An aspartate at the end of an acidic loop marks this site on a bacterial virulence protein, with helices on either side. The binder is an antibody Fv, numbered sequentially along its heavy and light chains. All structures and outcomes here are computational predictions, evaluated at the interface rather than measured.

Target: MNSEHEIVLYQVDNTNICVSVYYKDETFWLSQKVMAELFDCSTDNISLHLKNIFHEEELDETATTEIFSVVQREGTRDVTRKVKCYNLDAIIAVGYRVNSKKATRFRRMHLKRK

Starting design: VH: DVQLQESGPGLVKPSQSLSLTCSVTGYPVSFVYRDNWIRQFPGNKLEWMGYIGFSGTRVYNPSLKNRVSITRDTSKNQFFLKLNSVTAEDTARYYCTRRGKRSLYWGQGTLVTVSA VL: DIVMTQSQKFMSTSVGDRVSITCKASQNINGKLAWYQQKPGQSPKLLIYSASSRYTGVPDRFTGSGSGTDFTLTINNMKSEDLADYFCQQSYSFPRTFGAGTKLELK

Here is the predicted structure of the unmutated complex.
């Protein structure tokens, strides 16, 4: 099973915090865990915001969600893991819902970049 | 407030391409949105054609197969529809829409007739 | 494709009446159902999303209900300005699909 993607390190603002992101289909993809680290909140908080985003039809789940297959070496064996990831649209939408210092910084970066 | 206006030729010959522009004006308040094309046939049937999302994700109606293309120019605040190889069956009123978090805006629609 | 069926093409009604317009989906759409109103010469206007949530500015007399495959738009205390075509649309899967519409007319 092949999943064509790249791992890209993204430096968050002027911090020493870097996160690994998947790059595919000309967009970035993050797991809920990485979004939680990016926005400095719990994965439960990220999960709740995603649930509300899709329930309110702010975004389409199928168009913004992808399952990535990643081969990891565990001991002497290769193990394929499936990781559910969310594209840039979903990441931005979550960033506008989270109430934290990192999320506020993210929103300001997004406004400038745009 | 946001306003959408469709523009383009009202008459297209069979086998040619239909090209439309949606111009978005006003004060955009949504940072996450999807820009759609929807058409309405004689007899009022509505068909969703596809959209382009904020990050450039494109989703098309499979019934249009390879004929449809949606693009945008963010510097002009415009997005575009191209429909290739048109026939009389593509005669319809074409609408552009913008769906934000708690907002949905429609253009007035533009009639496109496909006739020899 | 998910087929959306509005079995009544026309409905006759009177001002003040309670009117119910139905829509059936060919499969469960998990409540991802919108209702639109379209008056002659106008673009469609969103009334209800997610089966029962009213869009901004929509009067209380419009209510959406239903789940699974069966959905209803109810207009309480029908007004003359409510005479229009009404369309359901599912947003559960791609492609997005619409019902054929129901036209409200005066008796």
């Amino acid at each position: 099973m092949n999943s064509e993607h790249e791992i890209v390190l993204y430096q968050v603002d002027n911090t020493n915090i870097c996160v690994s992101v998947y790059y595919k289909d000309e967009t970035f993809w993050l797991s809920q865990k990485v979004m939680a680290e990016l926005f400095d909140c719990s994965t439960d908080n990220i999960s709740l915001h995603l649930k509300n985003i899709f329930h309110e039809e702010e975004l389409d789940e199928t168009a913004t969600t992808e399952i990535f297959s990643v081969v990891q070496r565990e001991g002497t064996r290769d193990v394929t893991r499936k990781v559910k990831c969310y594209n840039l649209d979903a990441i931005i939408a979550v960033g506008y819902r989270v109430n934290s210092k990192k999320a506020t910084r993210f929103r300001r970066m997004h406004l400038k970049r745009k | 407030d946001v306003q959408l206006q469709e523009s383009g030729p009202g008459l297209v010959k069979p086998s040619q391409s239909l090209s439309l522009t949606c111009s978005v004006t006003g004060y955009p308040v949504s940072f996450v949105y999807r820009d759609n094309w929807i058409r309405q046939f004689p007899g009022n049937k509505l068909e969703w054609m596809g959209y382009i999302g904020f990050s450039g994700t494109r989703v098309y109606n499979p019934s249009l197969k390879n004929r449809v293309s949606i693009t945008r120019d963010t510097s002009k605040n415009q997005f575009f529809l191209k429909l290739n190889s048109v026939t009389a069956e593509d005669t319809a009123r074409y609408y552009c829409t913008r769906r934000g978090k708690r907002s949905l805006y429609w253009g007035q629609g533009t009639l496109v007739t496909v006739s020899a | 494709d998910i087929v959306m069926t509005q079995s009544q093409k026309f409905m006759s009604t009177s001002v003040g009446d309670r009117v119910s317009i139905t829509c059936k989906a060919s499969q469960n759409i998990n409540g991802k159902l919108a209702w639109y109103q379209q008056k002659p010469g106008q673009s469609p206007k969103l009334l209800i999303y997610s089966a029962s949530s009213r869009y901004t500015g929509v009067p209380d007399r419009f209510t959406g209900s239903g789940s699974g495959t069966d959905f209803t738009l109810t207009i309480n205390n029908m007004k003359s300005e409510d005479l229009a075509d009404y369309f359901c649309q599912q947003s559960y899967s791609f492609p997005r699909t619409f019902g054929a519409g129901t036209k409200l007319e005066l008796k």

The starting design is the current lead until a substitution raises predicted affinity.

## Trial 1

Heavy Ser55 to Asp is paired with light Phe94 to Asn. The serine rests on target Leu88 and hydrogen-bonds to Asp89; the phenylalanine covers target Asp60 and Ala63. Predicted affinity is far lower. No reliable binding geometry emerges. Repulsion from Asp89 and lost aromatic packing are both plausible causes.

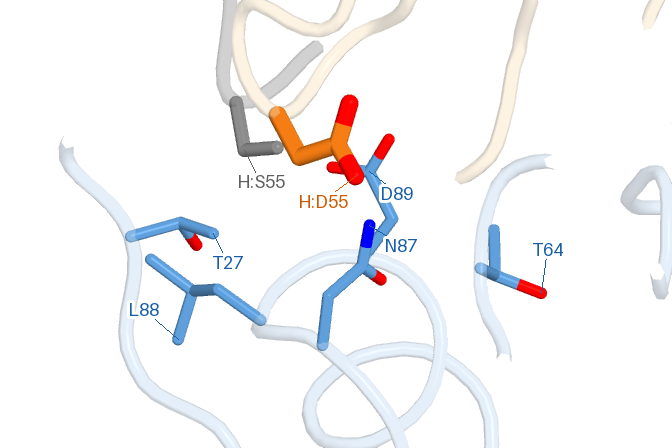
Heavy Ser55 to Asp, overlaid on the earlier pose near target Leu88 and Asp89, with the old side chain gray, the new orange and target residues blue. These views use one predicted model apiece and draw its polar contacts as dashes; the text counts only contacts that most of the models share.

## Trial 2

Light Phe94 to Ile alone replaces the ring over target Asp60 and Ala63. Predicted affinity is essentially unchanged, and phenylalanine stays. Isoleucine only grazes Asp60 and Thr62. New backbone hydrogen bonds from heavy Arg99 to target Glu56 and Glu57 may offset losses elsewhere.

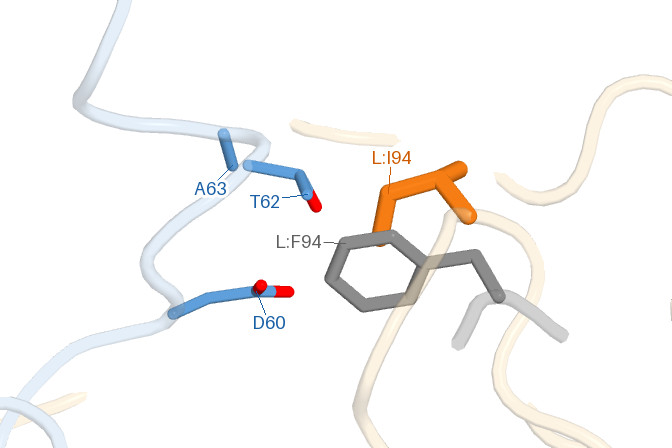
Light Phe94 to Ile beside target Asp60, Thr62 and Ala63.

## Trial 3

Heavy Phe31 to Val accompanies light Ser91 to Met. The phenylalanine lies against target Tyr96 and Leu111, and the serine hydrogen-bonds to target Glu57. Predicted affinity holds steady, so neither is kept. Valine retains only Tyr96 and methionine just brushes Glu57, suggesting that the lost contacts are dispensable.

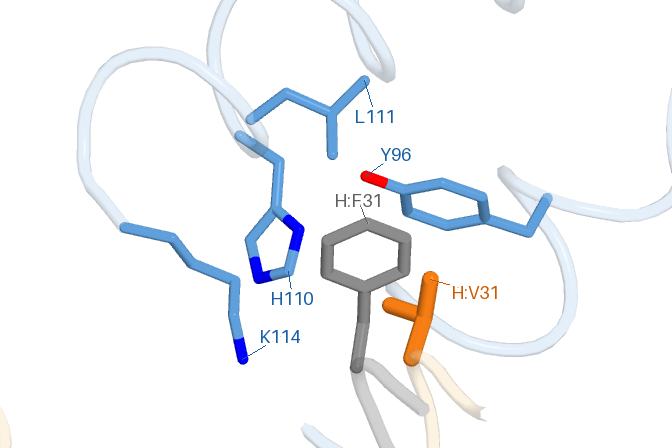
Heavy Phe31 to Val near target Tyr96 and Leu111.

## Trial 4

The substitutions are heavy Gly53 to Met and light Lys32 to Arg. The glycine scarcely reaches target Asp89; the lysine lies along target Glu57 and hydrogen-bonds to the backbone of target Phe54. Predicted affinity is higher, making this the current lead. Methionine packs against target Thr64 and Asp89. Arginine keeps the lysine's contacts and adds a bond to the target His55 backbone, as its broad guanidinium allows. Either could explain the gain.

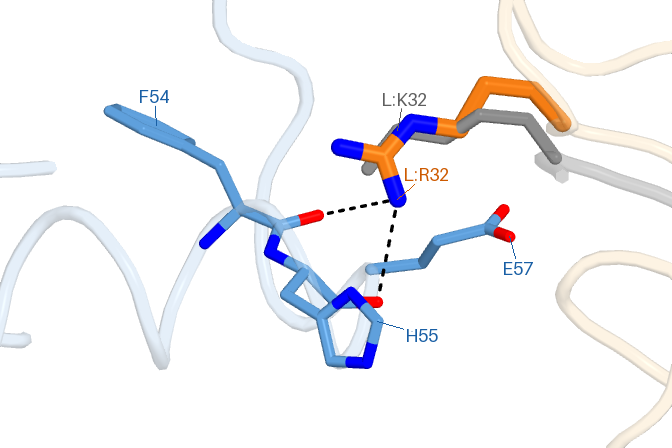
Light Lys32 to Arg with target Phe54, His55 and Glu57.

## Trial 5

Heavy Ser55 to Lys and heavy Thr57 to Phe replace hydroxyls that hydrogen-bond to target Asp89. Predicted affinity falls sharply. The complex has no dependable pose. Crowding around the aspartate is possible, but the pair does not reveal which residue is responsible.

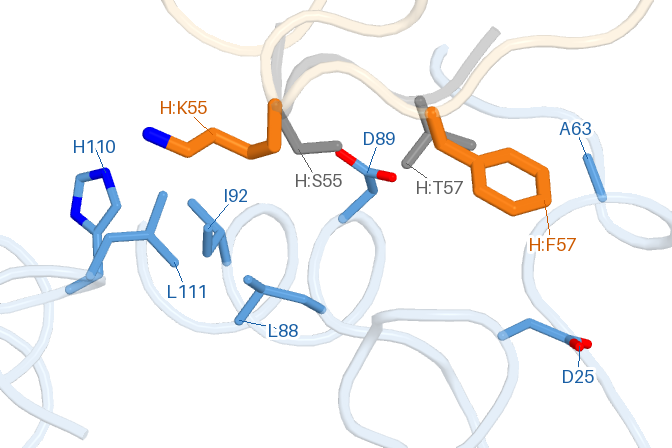
Heavy Ser55 to Lys and Thr57 to Phe, with target Leu88, Asp89 and Ile92.

## Trial 6

Heavy Phe31 to Pro removes the ring touching target Tyr96 and Leu111. Predicted affinity rises, and proline joins the current lead. It contacts only Tyr96, while heavy Ser55 regains target Leu88 and light Arg32 settles against target His55. Since valine brought no gain in its pairing, backbone restraint may matter more than smaller size.

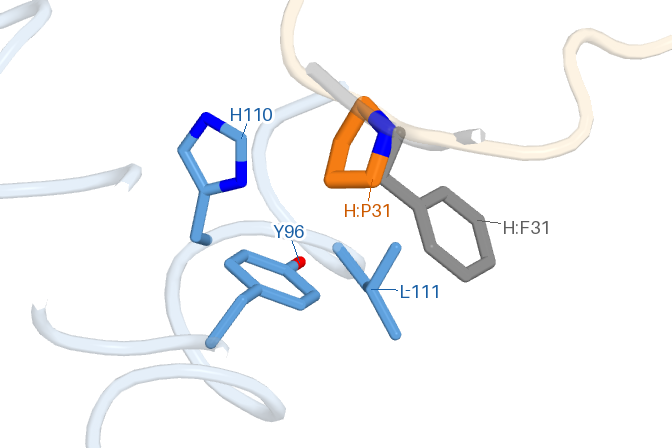
Heavy Phe31 to Pro near target Tyr96 and Leu111.

## Trial 7

Heavy Val32 to Ile enlarges a residue nestled against target Glu58, Leu59 and Ala93. There is no real change in predicted affinity, and valine remains. Isoleucine also reaches target Ile92, but the extra hydrophobic contact apparently adds little here.

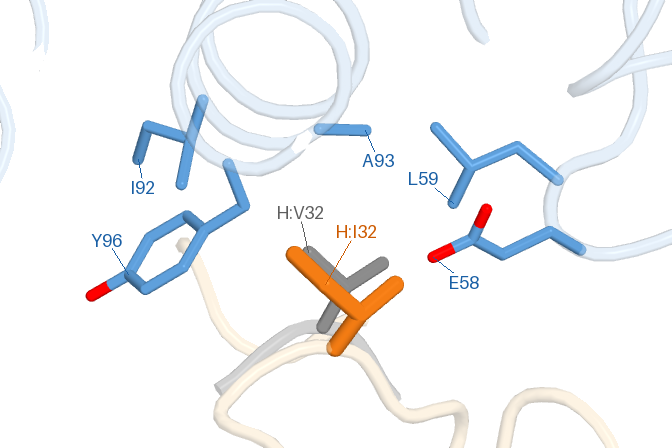
Heavy Val32 to Ile among target Leu59, Ile92 and Ala93.

## Trial 8

Heavy Met53 to Asn replaces a side chain spanning target Ala63, Thr64 and Asp89. Predicted affinity stays level; methionine is retained. Asparagine trades that packing for a hydrogen bond to Asp89, seemingly an even exchange.

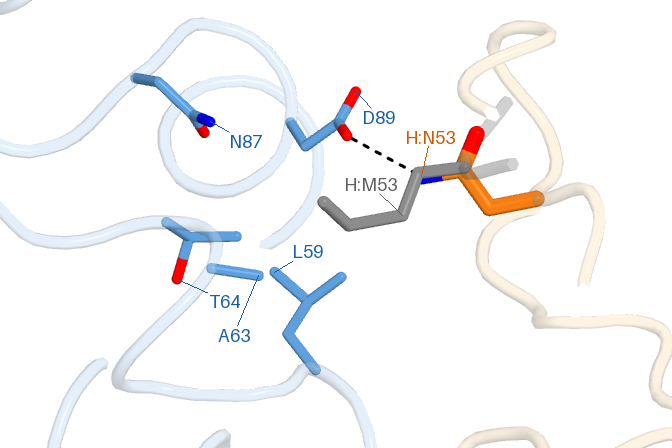
Heavy Met53 to Asn near target Ala63, Thr64 and Asp89.

## Trial 9

Heavy Phe54 to Tyr adds a hydroxyl to the ring resting on target Asp89 and Ile92. Predicted affinity is about the same, and the lead stands. Tyrosine packs against Ile92 and target His110 without forming a hydrogen bond, so the hydroxyl seems tolerated but unused.

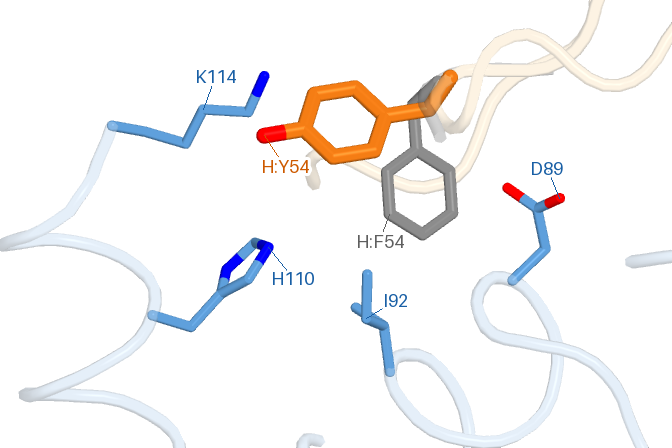
Heavy Phe54 to Tyr with target Asp89, Ile92 and His110.

## Trial 10

Heavy Pro31 to Phe comes with heavy Lys101 to Tyr. The proline touches target Tyr96; the lysine lies on target Glu58, close to the like charge of Arg97. Predicted affinity is lower. Phenylalanine recovers target Leu111 and tyrosine covers target Glu56 and Glu58, but light Arg32 loses target His55. Undoing the proline could account for the drop, leaving the tyrosine's effect uncertain.

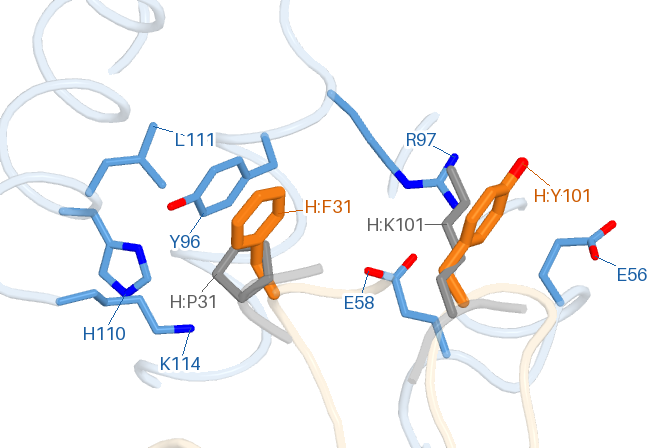
Heavy Pro31 to Phe and Lys101 to Tyr, with target Glu56, Glu58, Tyr96 and Leu111.

## Trial 11

This trial combines heavy Ser55 to Pro and light Ser91 to Thr. The heavy serine touches target Leu88 and bonds to Asp89 through backbone and side chain; the light serine bonds to target Glu57. Predicted affinity declines. Threonine preserves its bond, whereas proline only skims target Glu26 and Asp89. Lacking a backbone NH to donate, proline is the likelier cause.

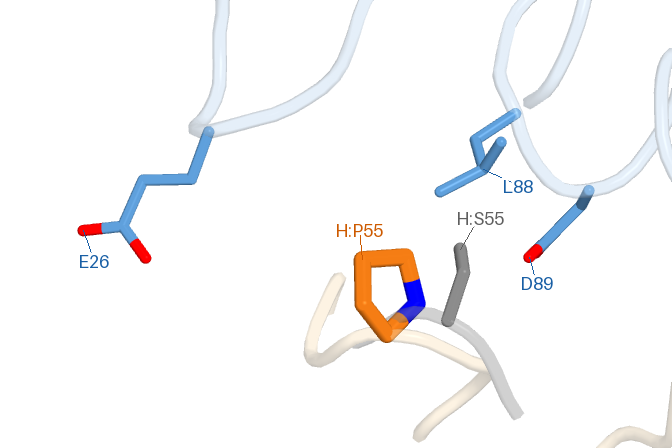
Heavy Ser55 to Pro near target Glu26, Leu88 and Asp89.

## Trial 12

Heavy Met53 to Gly strips away the side chain lying on target Ala63, Thr64 and Asp89. Predicted affinity hardly moves, and methionine stays. Glycine makes only glancing contact with Asp89. This tolerance suggests that light Arg32 supplied most of the gain in trial 4.

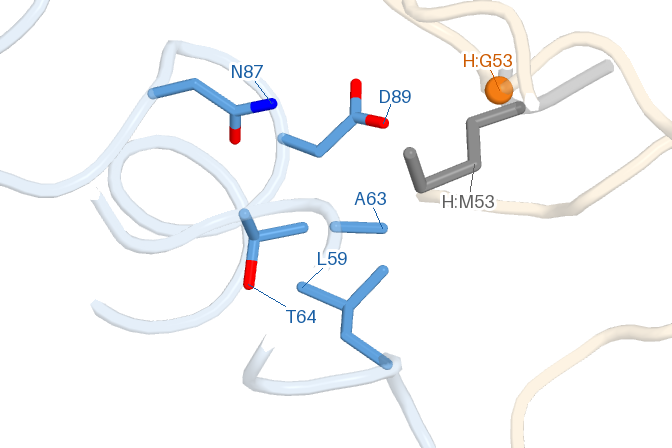
Heavy Met53 to Gly near target Ala63, Thr64 and Asp89.

## Trial 13

Heavy Val32 to Ile is joined by heavy Thr57 to Ser. The valine contacts target Glu58, Leu59 and Ala93; the threonine hydrogen-bonds to target Asn87 and Asp89. The pair gives higher predicted affinity and becomes the current lead. Isoleucine extends to target Ile92 and Tyr96, and serine keeps the Asp89 bond. Isoleucine alone was neutral, so the gain probably needs the serine, by itself or in combination.

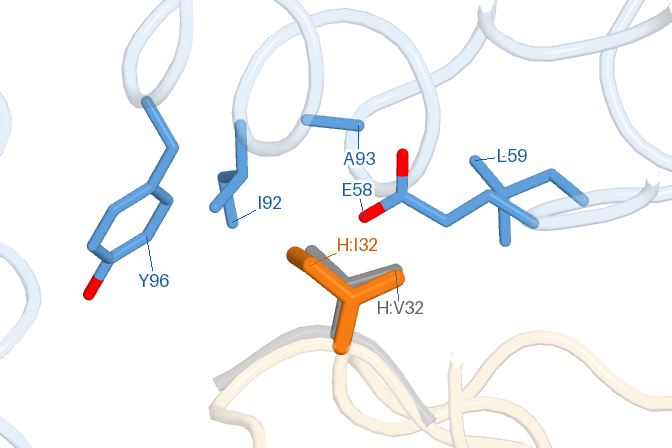
Heavy Val32 to Ile among target Leu59, Ile92, Ala93 and Tyr96.

## Trial 14

Heavy Ser55 to Thr is tested with heavy Ser103 to Ile. The first serine engages target Leu88 and Asp89; the second has no persistent target contact. Predicted affinity comes out lower. Threonine still bonds to Asp89 but loses Leu88 and the backbone bond, and heavy Ser57 releases Asp89. Branching at position 55 may disturb the loop, although Ile103, still out of contact, could act indirectly.

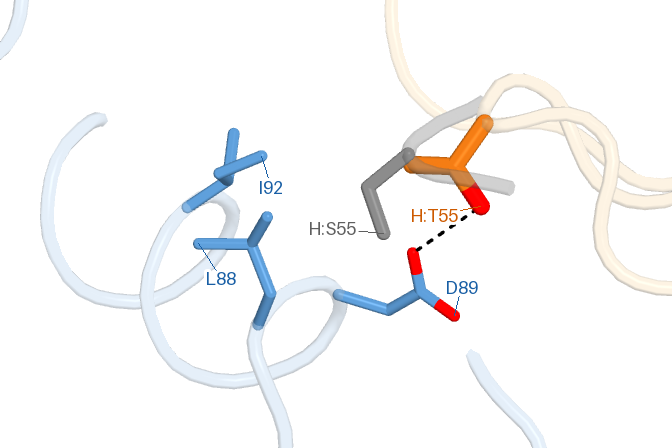
Heavy Ser55 to Thr with target Leu88, Asp89 and Ile92.

## Trial 15

Heavy Ser55 to Lys, now alone, replaces the serine that touches target Leu88 and hydrogen-bonds to Asp89. Predicted affinity is higher, and the variant becomes the current lead. Lysine keeps the backbone bond and stretches across Leu88, Asp89 and target Ile92, while heavy Phe54 gains a backbone bond to Asp89. No salt bridge appears, so packing by the long, unbranched chain is a likely benefit. The drop in trial 5 now points toward heavy Phe57 or that combination.

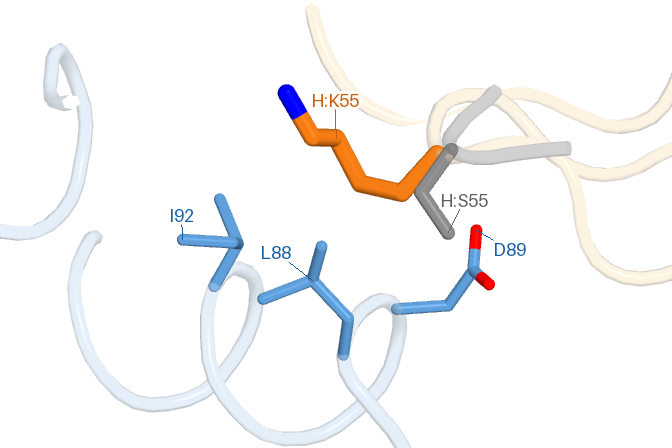
Heavy Ser55 to Lys with target Leu88, Asp89 and Ile92.

## Trial 16

Heavy Phe54 to Trp enlarges a residue that packs against target Asp89 and Ile92 and bonds to Asp89 through its backbone. Predicted affinity drops. Tryptophan reaches target Ala93 and Tyr96 and bonds to the Asp89 backbone, but its own backbone bond disappears. The larger ring may pull the loop out of register.

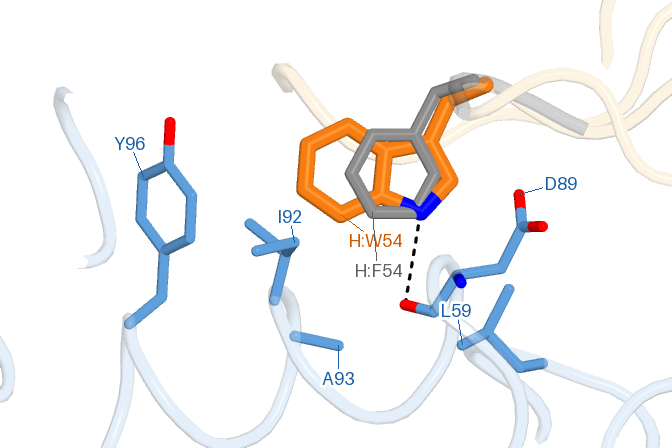
Heavy Phe54 to Trp among target Asp89, Ile92, Ala93 and Tyr96.

## Trial 17

Heavy Gly56 to Arg accompanies heavy Ser57 to Lys. The glycine is marginally in contact with target Asp89; the serine hydrogen-bonds to target Asn87 and Asp89. Predicted affinity is much lower. The pose shifts, arginine finds no stable partner, and lysine forms a salt bridge with Asp89 in place of the serine's bonds. Charge pairing apparently cannot make up for the altered fit.

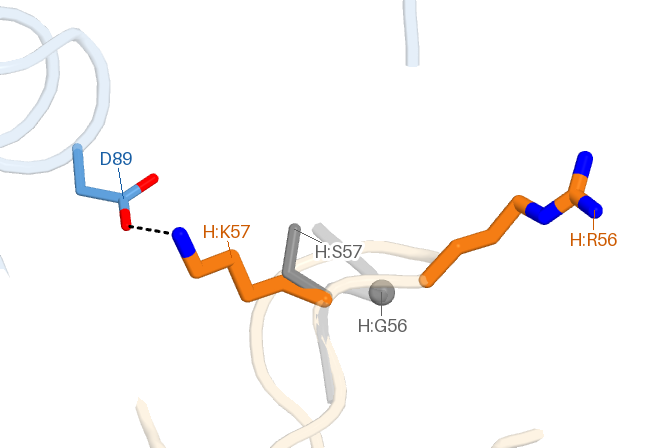
Heavy Gly56 to Arg and Ser57 to Lys near target Asp89, with the old binder overlaid on the new pose.

## What the predictions favor

The best design comes from trial 15, with a confidently modelled interface and far higher predicted affinity than the start. It carries heavy Pro31, Ile32, Met53, Lys55 and Ser57, plus light Arg32.

Final design: VH: DVQLQESGPGLVKPSQSLSLTCSVTGYPVSPIYRDNWIRQFPGNKLEWMGYIMFKGSRVYNPSLKNRVSITRDTSKNQFFLKLNSVTAEDTARYYCTRRGKRSLYWGQGTLVTVSA VL: DIVMTQSQKFMSTSVGDRVSITCKASQNINGRLAWYQQKPGQSPKLLIYSASSRYTGVPDRFTGSGSGTDFTLTINNMKSEDLADYFCQQSYSFPRTFGAGTKLELK

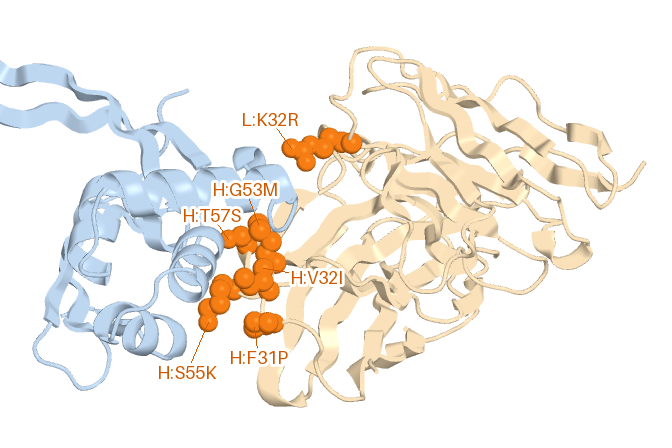
The final complex, target pale blue and binder pale orange, with side chains that differ from the start as orange spheres.

Along the target's acidic loop, the predictions favor cations and hydrogen-bond donors. Heavy Arg34, heavy Tyr51 and light Arg96 meet target Asp60, though none was varied. Light Arg32 pairs with target Glu57 and bonds to the backbone of target Phe54 and His55.

Around target Asp89, they favor backbone hydrogen bonds from heavy 54, 55 and 57, with a single aromatic ring at 54, lysine at 55 and a small hydroxyl at 57. Heavy Pro31 and Ile32 suit the hydrophobic surface near target Tyr96, while heavy 53 is permissive.

Tryptophan at heavy 54 is best avoided. So, on the weaker evidence of paired substitutions, are aspartate, proline or threonine at heavy 55 and bulky residues at heavy 56 and 57.